How do you hold on to a protein surface where exposed strand backbone runs alongside a mixture of greasy, polar and charged side chains? Every polar group a binder covers gives up water and needs something in return. That is the problem posed by our target, an ACT domain-containing protein from Planctomycetota. Whenever I speak of binding, I mean a computed assessment of a modelled structure, with nothing measured.

Here is the target: MDKVGVSFRSTLSAEEVRTQFINPLRAILRTTKAGIYSNHLRQVDPHAEATEHLLVFEVRDFKEGLRLLRTELEKVGLPEGLALHNLNPSQPGY

And here is the starting design, an 84-residue minibinder: GLPFPINAEKSAVIFEYQKSDDEDVVIILELARDKNGKLRPVNVEKYVVRKDGVTKAEPKKAVVDSLVAFLNAIDSLSKTVRLQ

Computed backbone of the complex, before any changes:
Amino acid sequence: MDKVGVSFRSTLSAEEVRTQFINPLRAILRTTKAGIYSNHLRQVDPHAEATEHLLVFEVRDFKEGLRLLRTELEKVGLPEGLALHNLNPSQPGY
Amino acid sequence: GLPFPINAEKSAVIFEYQKSDDEDVVIILELARDKNGKLRPVNVEKYVVRKDGVTKAEPKKAVVDSLVAFLNAIDSLSKTVRLQ
Repeated sequence: MDKVGVSFRSTLSAEEVRTQFINPLRAILRTTKAGIYSNHLRQVDPHAEATEHLLVFEVRDFKEGLRLLRTELEKVGLPEGLALHNLNPSQPGY
Repeated sequence: GLPFPINAEKSAVIFEYQKSDDEDVVIILELARDKNGKLRPVNVEKYVVRKDGVTKAEPKKAVVDSLVAFLNAIDSLSKTVRLQ
């Protein structure tokens, strides 16, 4: 399976990220059987106002997984600076 | 954009994942960079989160090594890109 990252910076709590982003994205992947949610990374700086977030998903097909995640993100609202990434480090540059 | 720009001097990285329907795992990594710019763990805490509470647990070395390897891979992708 391919890894897709969803990155953004936010002042939302971990629980708010879970309910507002993780749960809807996880649900669309589960319903379509296109992938699964893997984990949530946060980078916490006590001197920063916002937290860096990276949501990691595993999808059967990169293009379809990306399309499904993007479509769902458009429904729930896109935080400024949100980006989607290919996180497959095992086969770089082929 | 950058997938996850890591600032080892100022921040901690928190991994959170669901182990089962009723159990989440939270791993908190404090990191430093070595002479070659590679991330190394300085402190690691693990917490198991269940409906009845949060308990501290011992992180397994293999799991920590795997997470640090993942962070170094992501960091490598971000090395030439701006900080925001």

The binder's first strand pairs with the target, A12, I14 and E16 making backbone hydrogen bonds to target V44, R42 and H40. In the preceding loop, binder P5, N7 and S11 hydrogen-bond to target Q43, while F4 nestles among target L41, R42, Q43, E52, H53 and L54. From the binder's helix, F70 rests on target L41 and V56. Substitutions are always in the binder, and each variant is built on the best design so far.

The way I see it, S11I/V13N/L71Y is a large loss for predicted binding. The variant has no reliable docked position, so we can reason only from the old contacts. Binder S11 hydrogen-bonds to target Q43, which an isoleucine side chain cannot do. V13 on the strand grazes target R42 and Q43, and L71 on the helix grazes target L41. Any of these changes could be responsible.

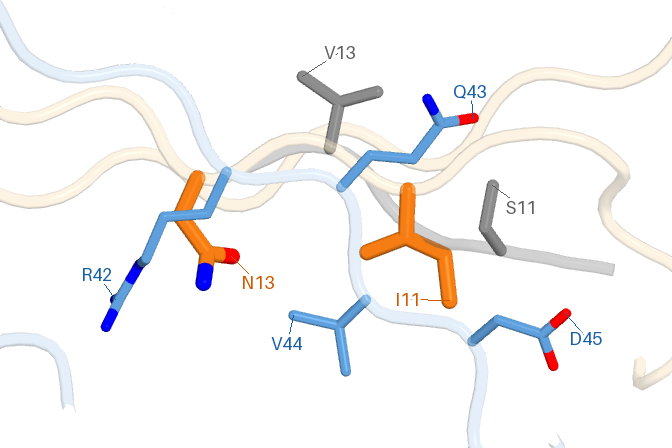
S11I and V13N laid onto the earlier design's pose near target R42, Q43, V44 and D45, with old side chains gray, new ones orange and target residues blue. These views use one predicted model apiece and draw its polar contacts as dashes; some don't hold up in repeat predictions, and the text doesn't count them.

Set S11D against the best design so far, and the predicted advantage goes to the existing design. The aspartate lies against target Q43, V44 and D45, but the hydrogen bond to Q43 is gone, and its negative charge sits close to that of D45. I infer that trading a hydrogen bond for repulsion is costly.

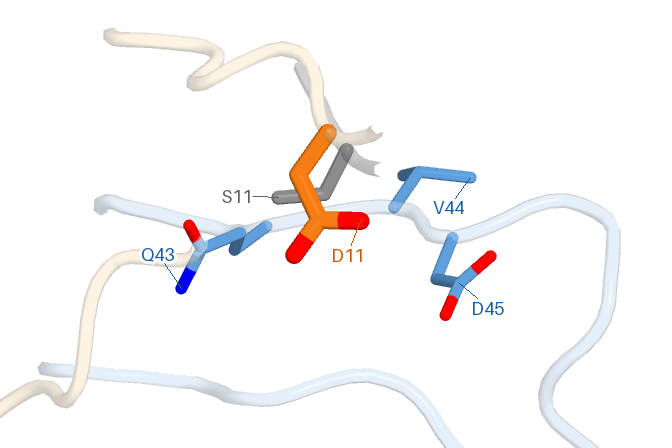
S11D beside target Q43, V44 and D45.

In the presence of I6Q/S11A/Y17K, modelled binding appears greatly diminished. Binder positions 6 and 11, which both reached target Q43, now have no consistent partner, and K17 only brushes target S38 and N39, where tyrosine rested on N39. Binder F4 also loses target L41 and R42. The loop seems to loosen, though I cannot blame one substitution.

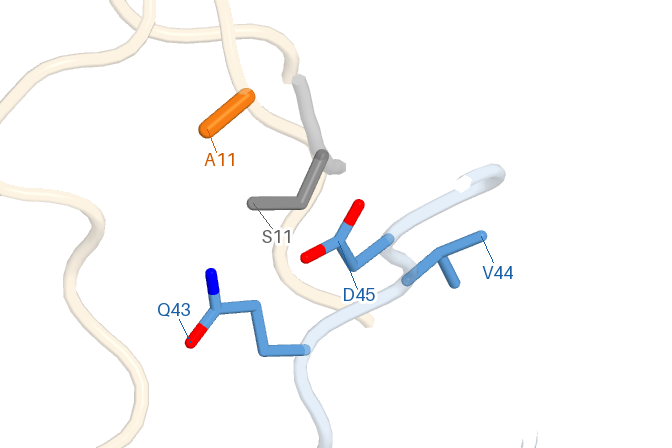
S11A with target Q43, V44 and D45.

I read I14V as a gain for predicted binding. Valine keeps this strand position's backbone bond and side-chain contact with target R42, but no longer reaches target V44. Elsewhere, binder L83 picks up target L66. Valine suits strands and may fit more comfortably here, although the contacts offer no clear explanation. We carry I14V forward.

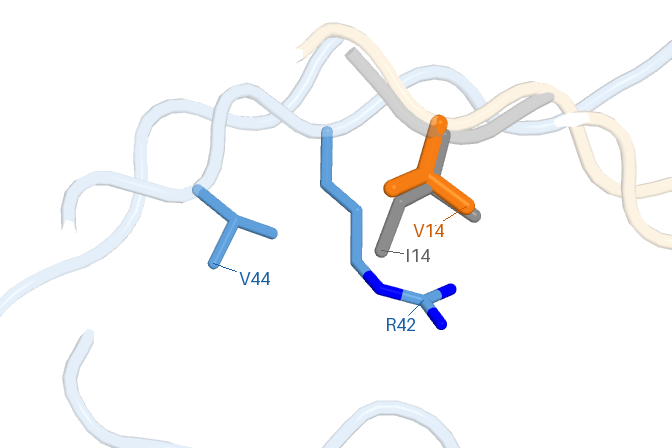
I14V with target R42 and V44.

Between F4R and the best design so far, the prediction favors the existing design by a wide margin. Arginine forms a salt bridge with target E52, but abandons the phenylalanine's contacts with target L41, R42, Q43, H53 and L54. Binder F70 loses target L41 too. An exposed charge pair is apparently a poor exchange for a ring that covers hydrophobic surface.

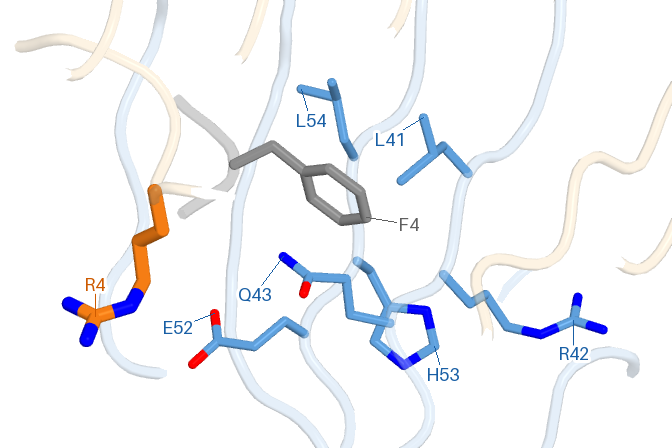
F4R among target L41, R42, Q43, E52, H53 and L54.

With Y17R, computed binding appears essentially unaffected. The tyrosine on the binder's strand leans on target N39, whereas arginine just skims S38 and N39. That suggests the ring contributes little against these polar residues. We keep tyrosine.

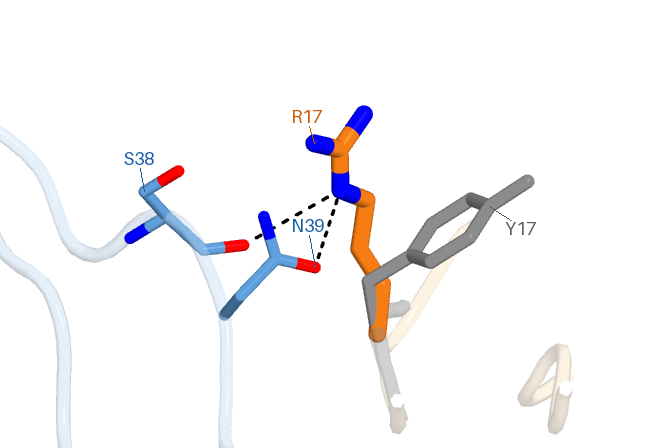
Y17R near target S38 and N39.

To my eye, E16Y is a large loss for predicted binding. The model cannot place this variant with confidence. In the best design so far, binder E16 makes both a backbone bond to target H40 and a salt bridge to target R42. Tyrosine removes the charge and adds bulk, and either might disturb the strand pairing.

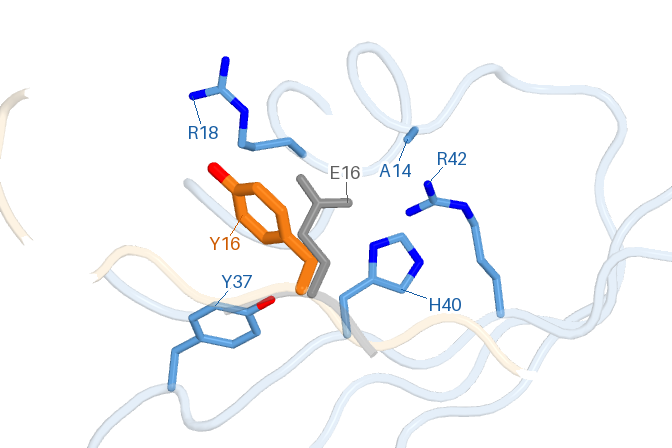
E16Y laid onto the earlier design's pose, with target A14, R18, Y37, H40 and R42.

Compare K79G with the best design so far, and the variant has the predicted advantage. Neither residue at this loop position stays in touch with the target. Next door, however, binder T80 now meets target H85, while binder S11 loses its packing against target Q43. Perhaps glycine's flexibility lets the tail settle differently. K79G is carried forward.

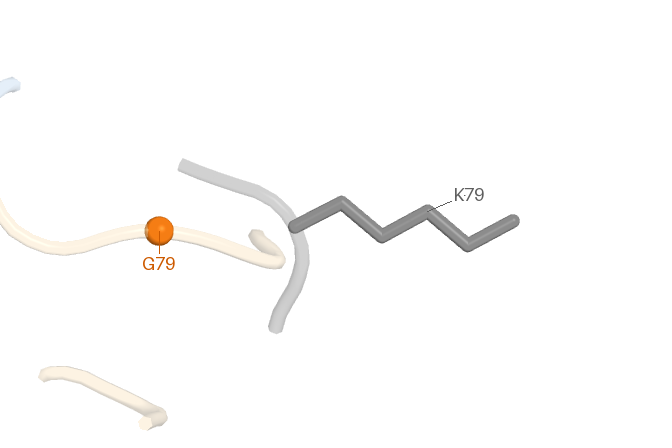
K79G, with no target residue close enough to be drawn.

In the presence of K10S/A12Y/Q18G, modelled binding appears about unchanged. Binder position 10 remains on the fringe of target V44, D45 and P46. Y12 keeps its backbone bond to target V44 and adds side-chain contact there, but G18 gives up a hydrogen bond to target R26, and binder S11 loses its own to target Q43. Gains and losses may cancel, and none of these substitutions is kept.

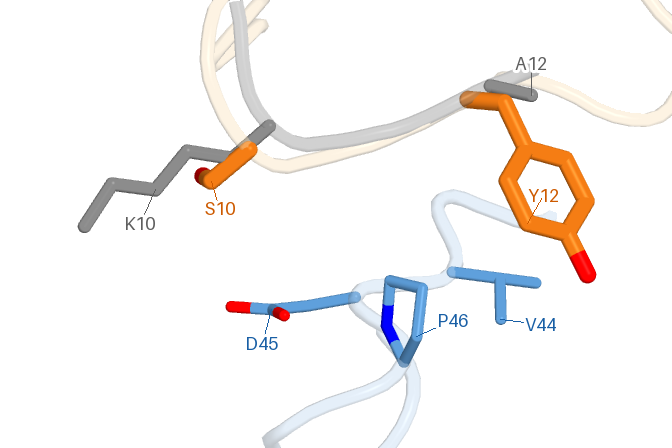
A12Y and K10S near target V44, D45 and P46.

As I see it, S11P/L71M/L77V is a large loss for predicted binding. Proline at binder position 11 gives up the hydrogen bond to target Q43 and only grazes V44 and P46. M71 lacks the leucine's light touch on target L41, and V77 trades contact with target L87 for a brush with N86. The whole binder shifts, and its P3 and F4 lose contacts, so the cause is hard to localize.

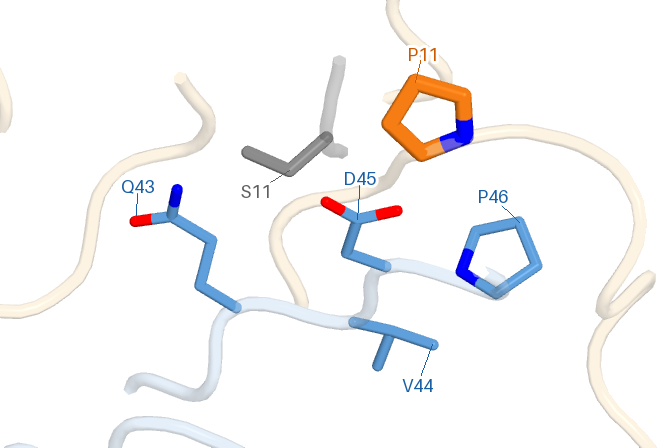
S11P with target Q43, V44, D45 and P46.

For I6W versus the best design so far, the predicted advantage lies heavily with the existing design. Binder I6 by now sits against target Q43, which tryptophan hardly reaches. Nearby, binder F4 loses target R42 and H53. I suspect the large ring distorts the loop that positions F4.

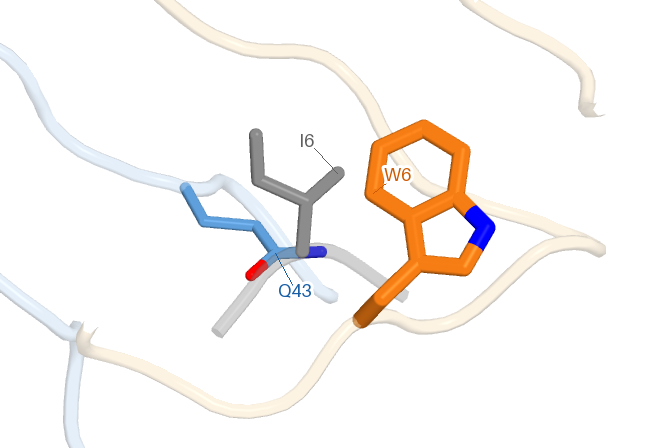
I6W beside target Q43.

With L2R/A12Y/Y17K, computed binding appears enhanced. Binder R2, like the leucine before it, only skims target H85, and K17 has a lighter hold on target N39 than tyrosine had. Y12 keeps the backbone pairing and lays its ring against target V44 and P46, nonpolar surface that alanine left open. That is an attractive explanation, but A12Y is never tested alone, and its earlier combination tied. All three go forward.

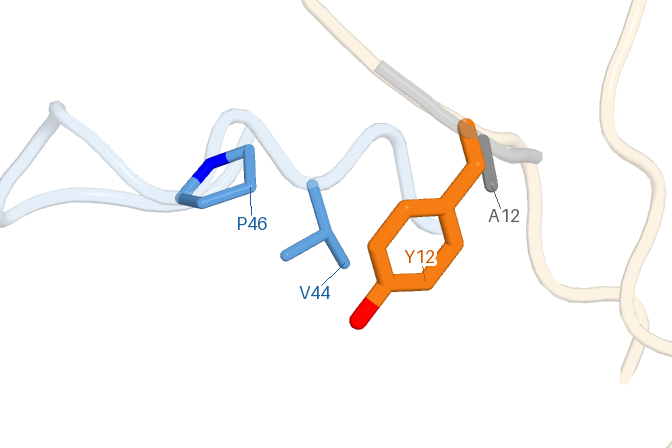
A12Y with target V44 and P46.

I take P5K as a loss for predicted binding. The backbone hydrogen bond from this binder position to target Q43 survives, so the contacts do not account for the result. Proline restricts the backbone, and may help hold the loop in shape beside F4.

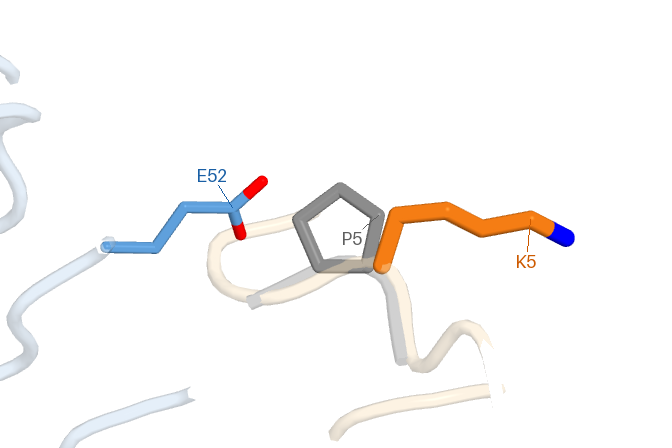
P5K near target E52.

Put I28V against the best design so far, and the prediction is a tie. This position on the binder's second strand makes no lasting target contact with either residue, and trimming one carbon seems harmless. Isoleucine stays.

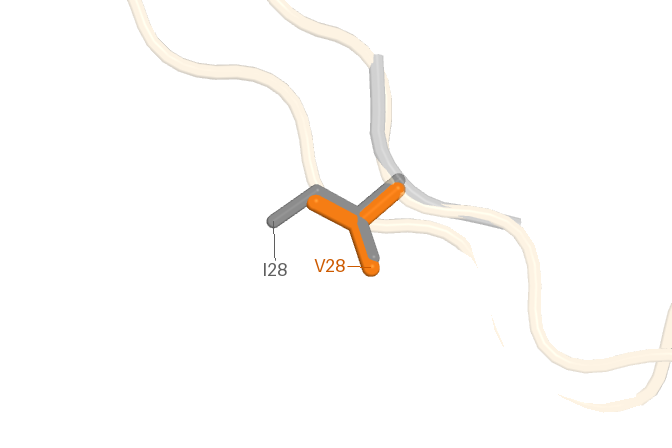
I28V, with no target residue near enough to be drawn.

In the presence of V63E, modelled binding appears enhanced. Neither valine nor glutamate at this helix position engages the target, so the effect is presumably indirect. Binder F4 regains target H53, and binder K17 now rests on target N39 and hydrogen-bonds to the backbone of S38. Meanwhile binder E16 loses its salt bridge to target R42, so that bridge alone probably does not explain the E16Y result. We carry V63E forward.

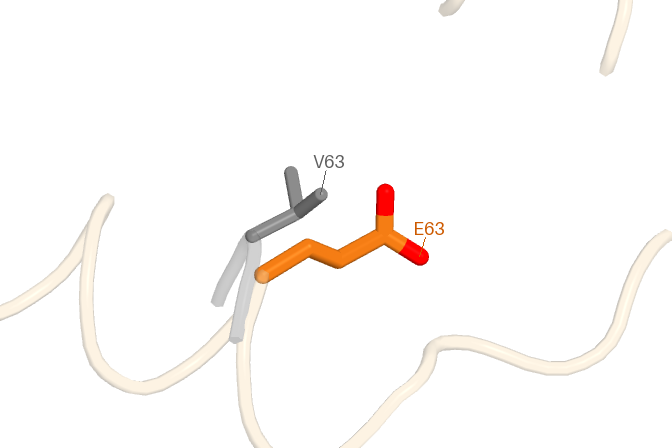
V63E, with no target residue close enough to be drawn.

The way I see it, R82E is a non-event for predicted binding. Arginine in the binder's tail grazes target L84, while glutamate settles against target A83 and H85. But binder L83 loses target R70 and L84, so the tail seems merely to exchange contacts. We retain arginine.

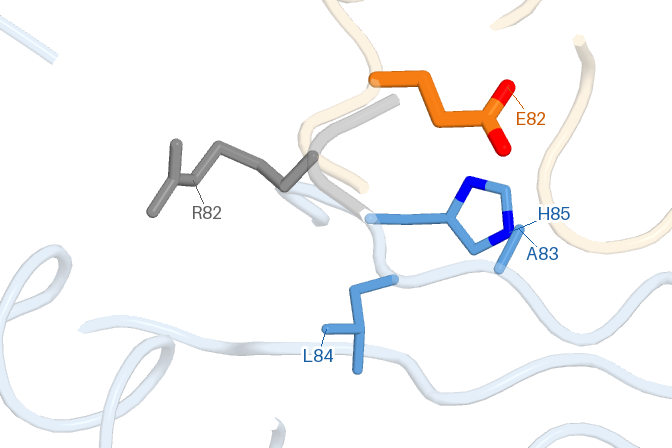
R82E near target A83, L84 and H85, with the old binder laid onto the new pose.

Q18M versus the best design so far comes out as a predicted tie. Glutamine on the binder's strand hydrogen-bonds to target R26, whereas methionine lies against R26 and Y37, and binder K17 loses its hold on target S38 and N39. Packing may compensate for the lost polar contacts. Glutamine stays.

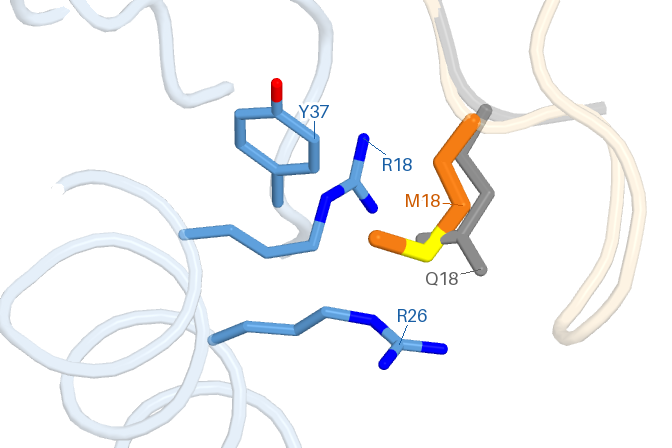
Q18M with target R18, R26 and Y37.

The overall best design therefore carries L2R/A12Y/I14V/Y17K/V63E/K79G. It is predicted to bind far better than the starting design, with a confidently modelled interface.

Its sequence is: GRPFPINAEKSYVVFEKQKSDDEDVVIILELARDKNGKLRPVNVEKYVVRKDGVTKAEPKKAEVDSLVAFLNAIDSLSGTVRLQ

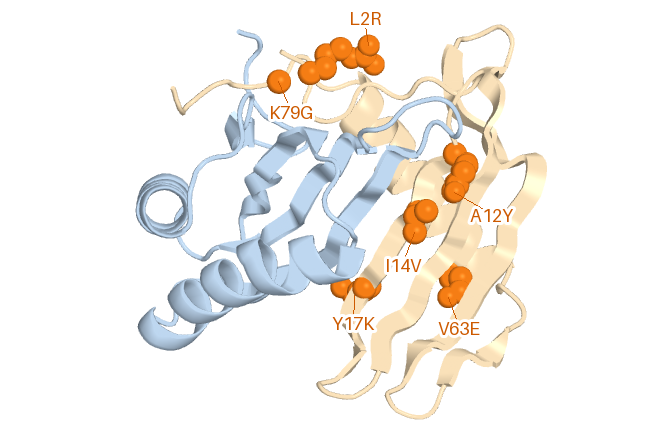
The whole final complex, with the target pale blue, the binder pale orange and side chains that differ from the start as orange spheres.

So what does this target want? The predictions favor a binder strand whose positions 12, 14 and 16 pair with the backbone of target V44, R42 and H40. Valine is preferred to isoleucine at 14, glutamate to tyrosine at 16, and tyrosine fits at 12, though its own contribution is unproven. Binder positions 17 and 18 are more forgiving.

They also favor hydrophobic cover for target L41 and its neighbors, with an aromatic ring at binder position 4, supported by F15, F70 and L71. In the loop along target Q43, keep proline at 5, isoleucine at 6 and a small, neutral serine at 11. Every variant replacing that serine fares worse, although only aspartate is tested alone and the serine's hydrogen bond is absent from the final model. Away from direct contact, glutamate at binder position 63 and glycine at 79 are favored. Above all, the predictions argue against arginine in place of the binder's F4, bulky rings at its positions 6 and 16, and a negative charge beside target D45.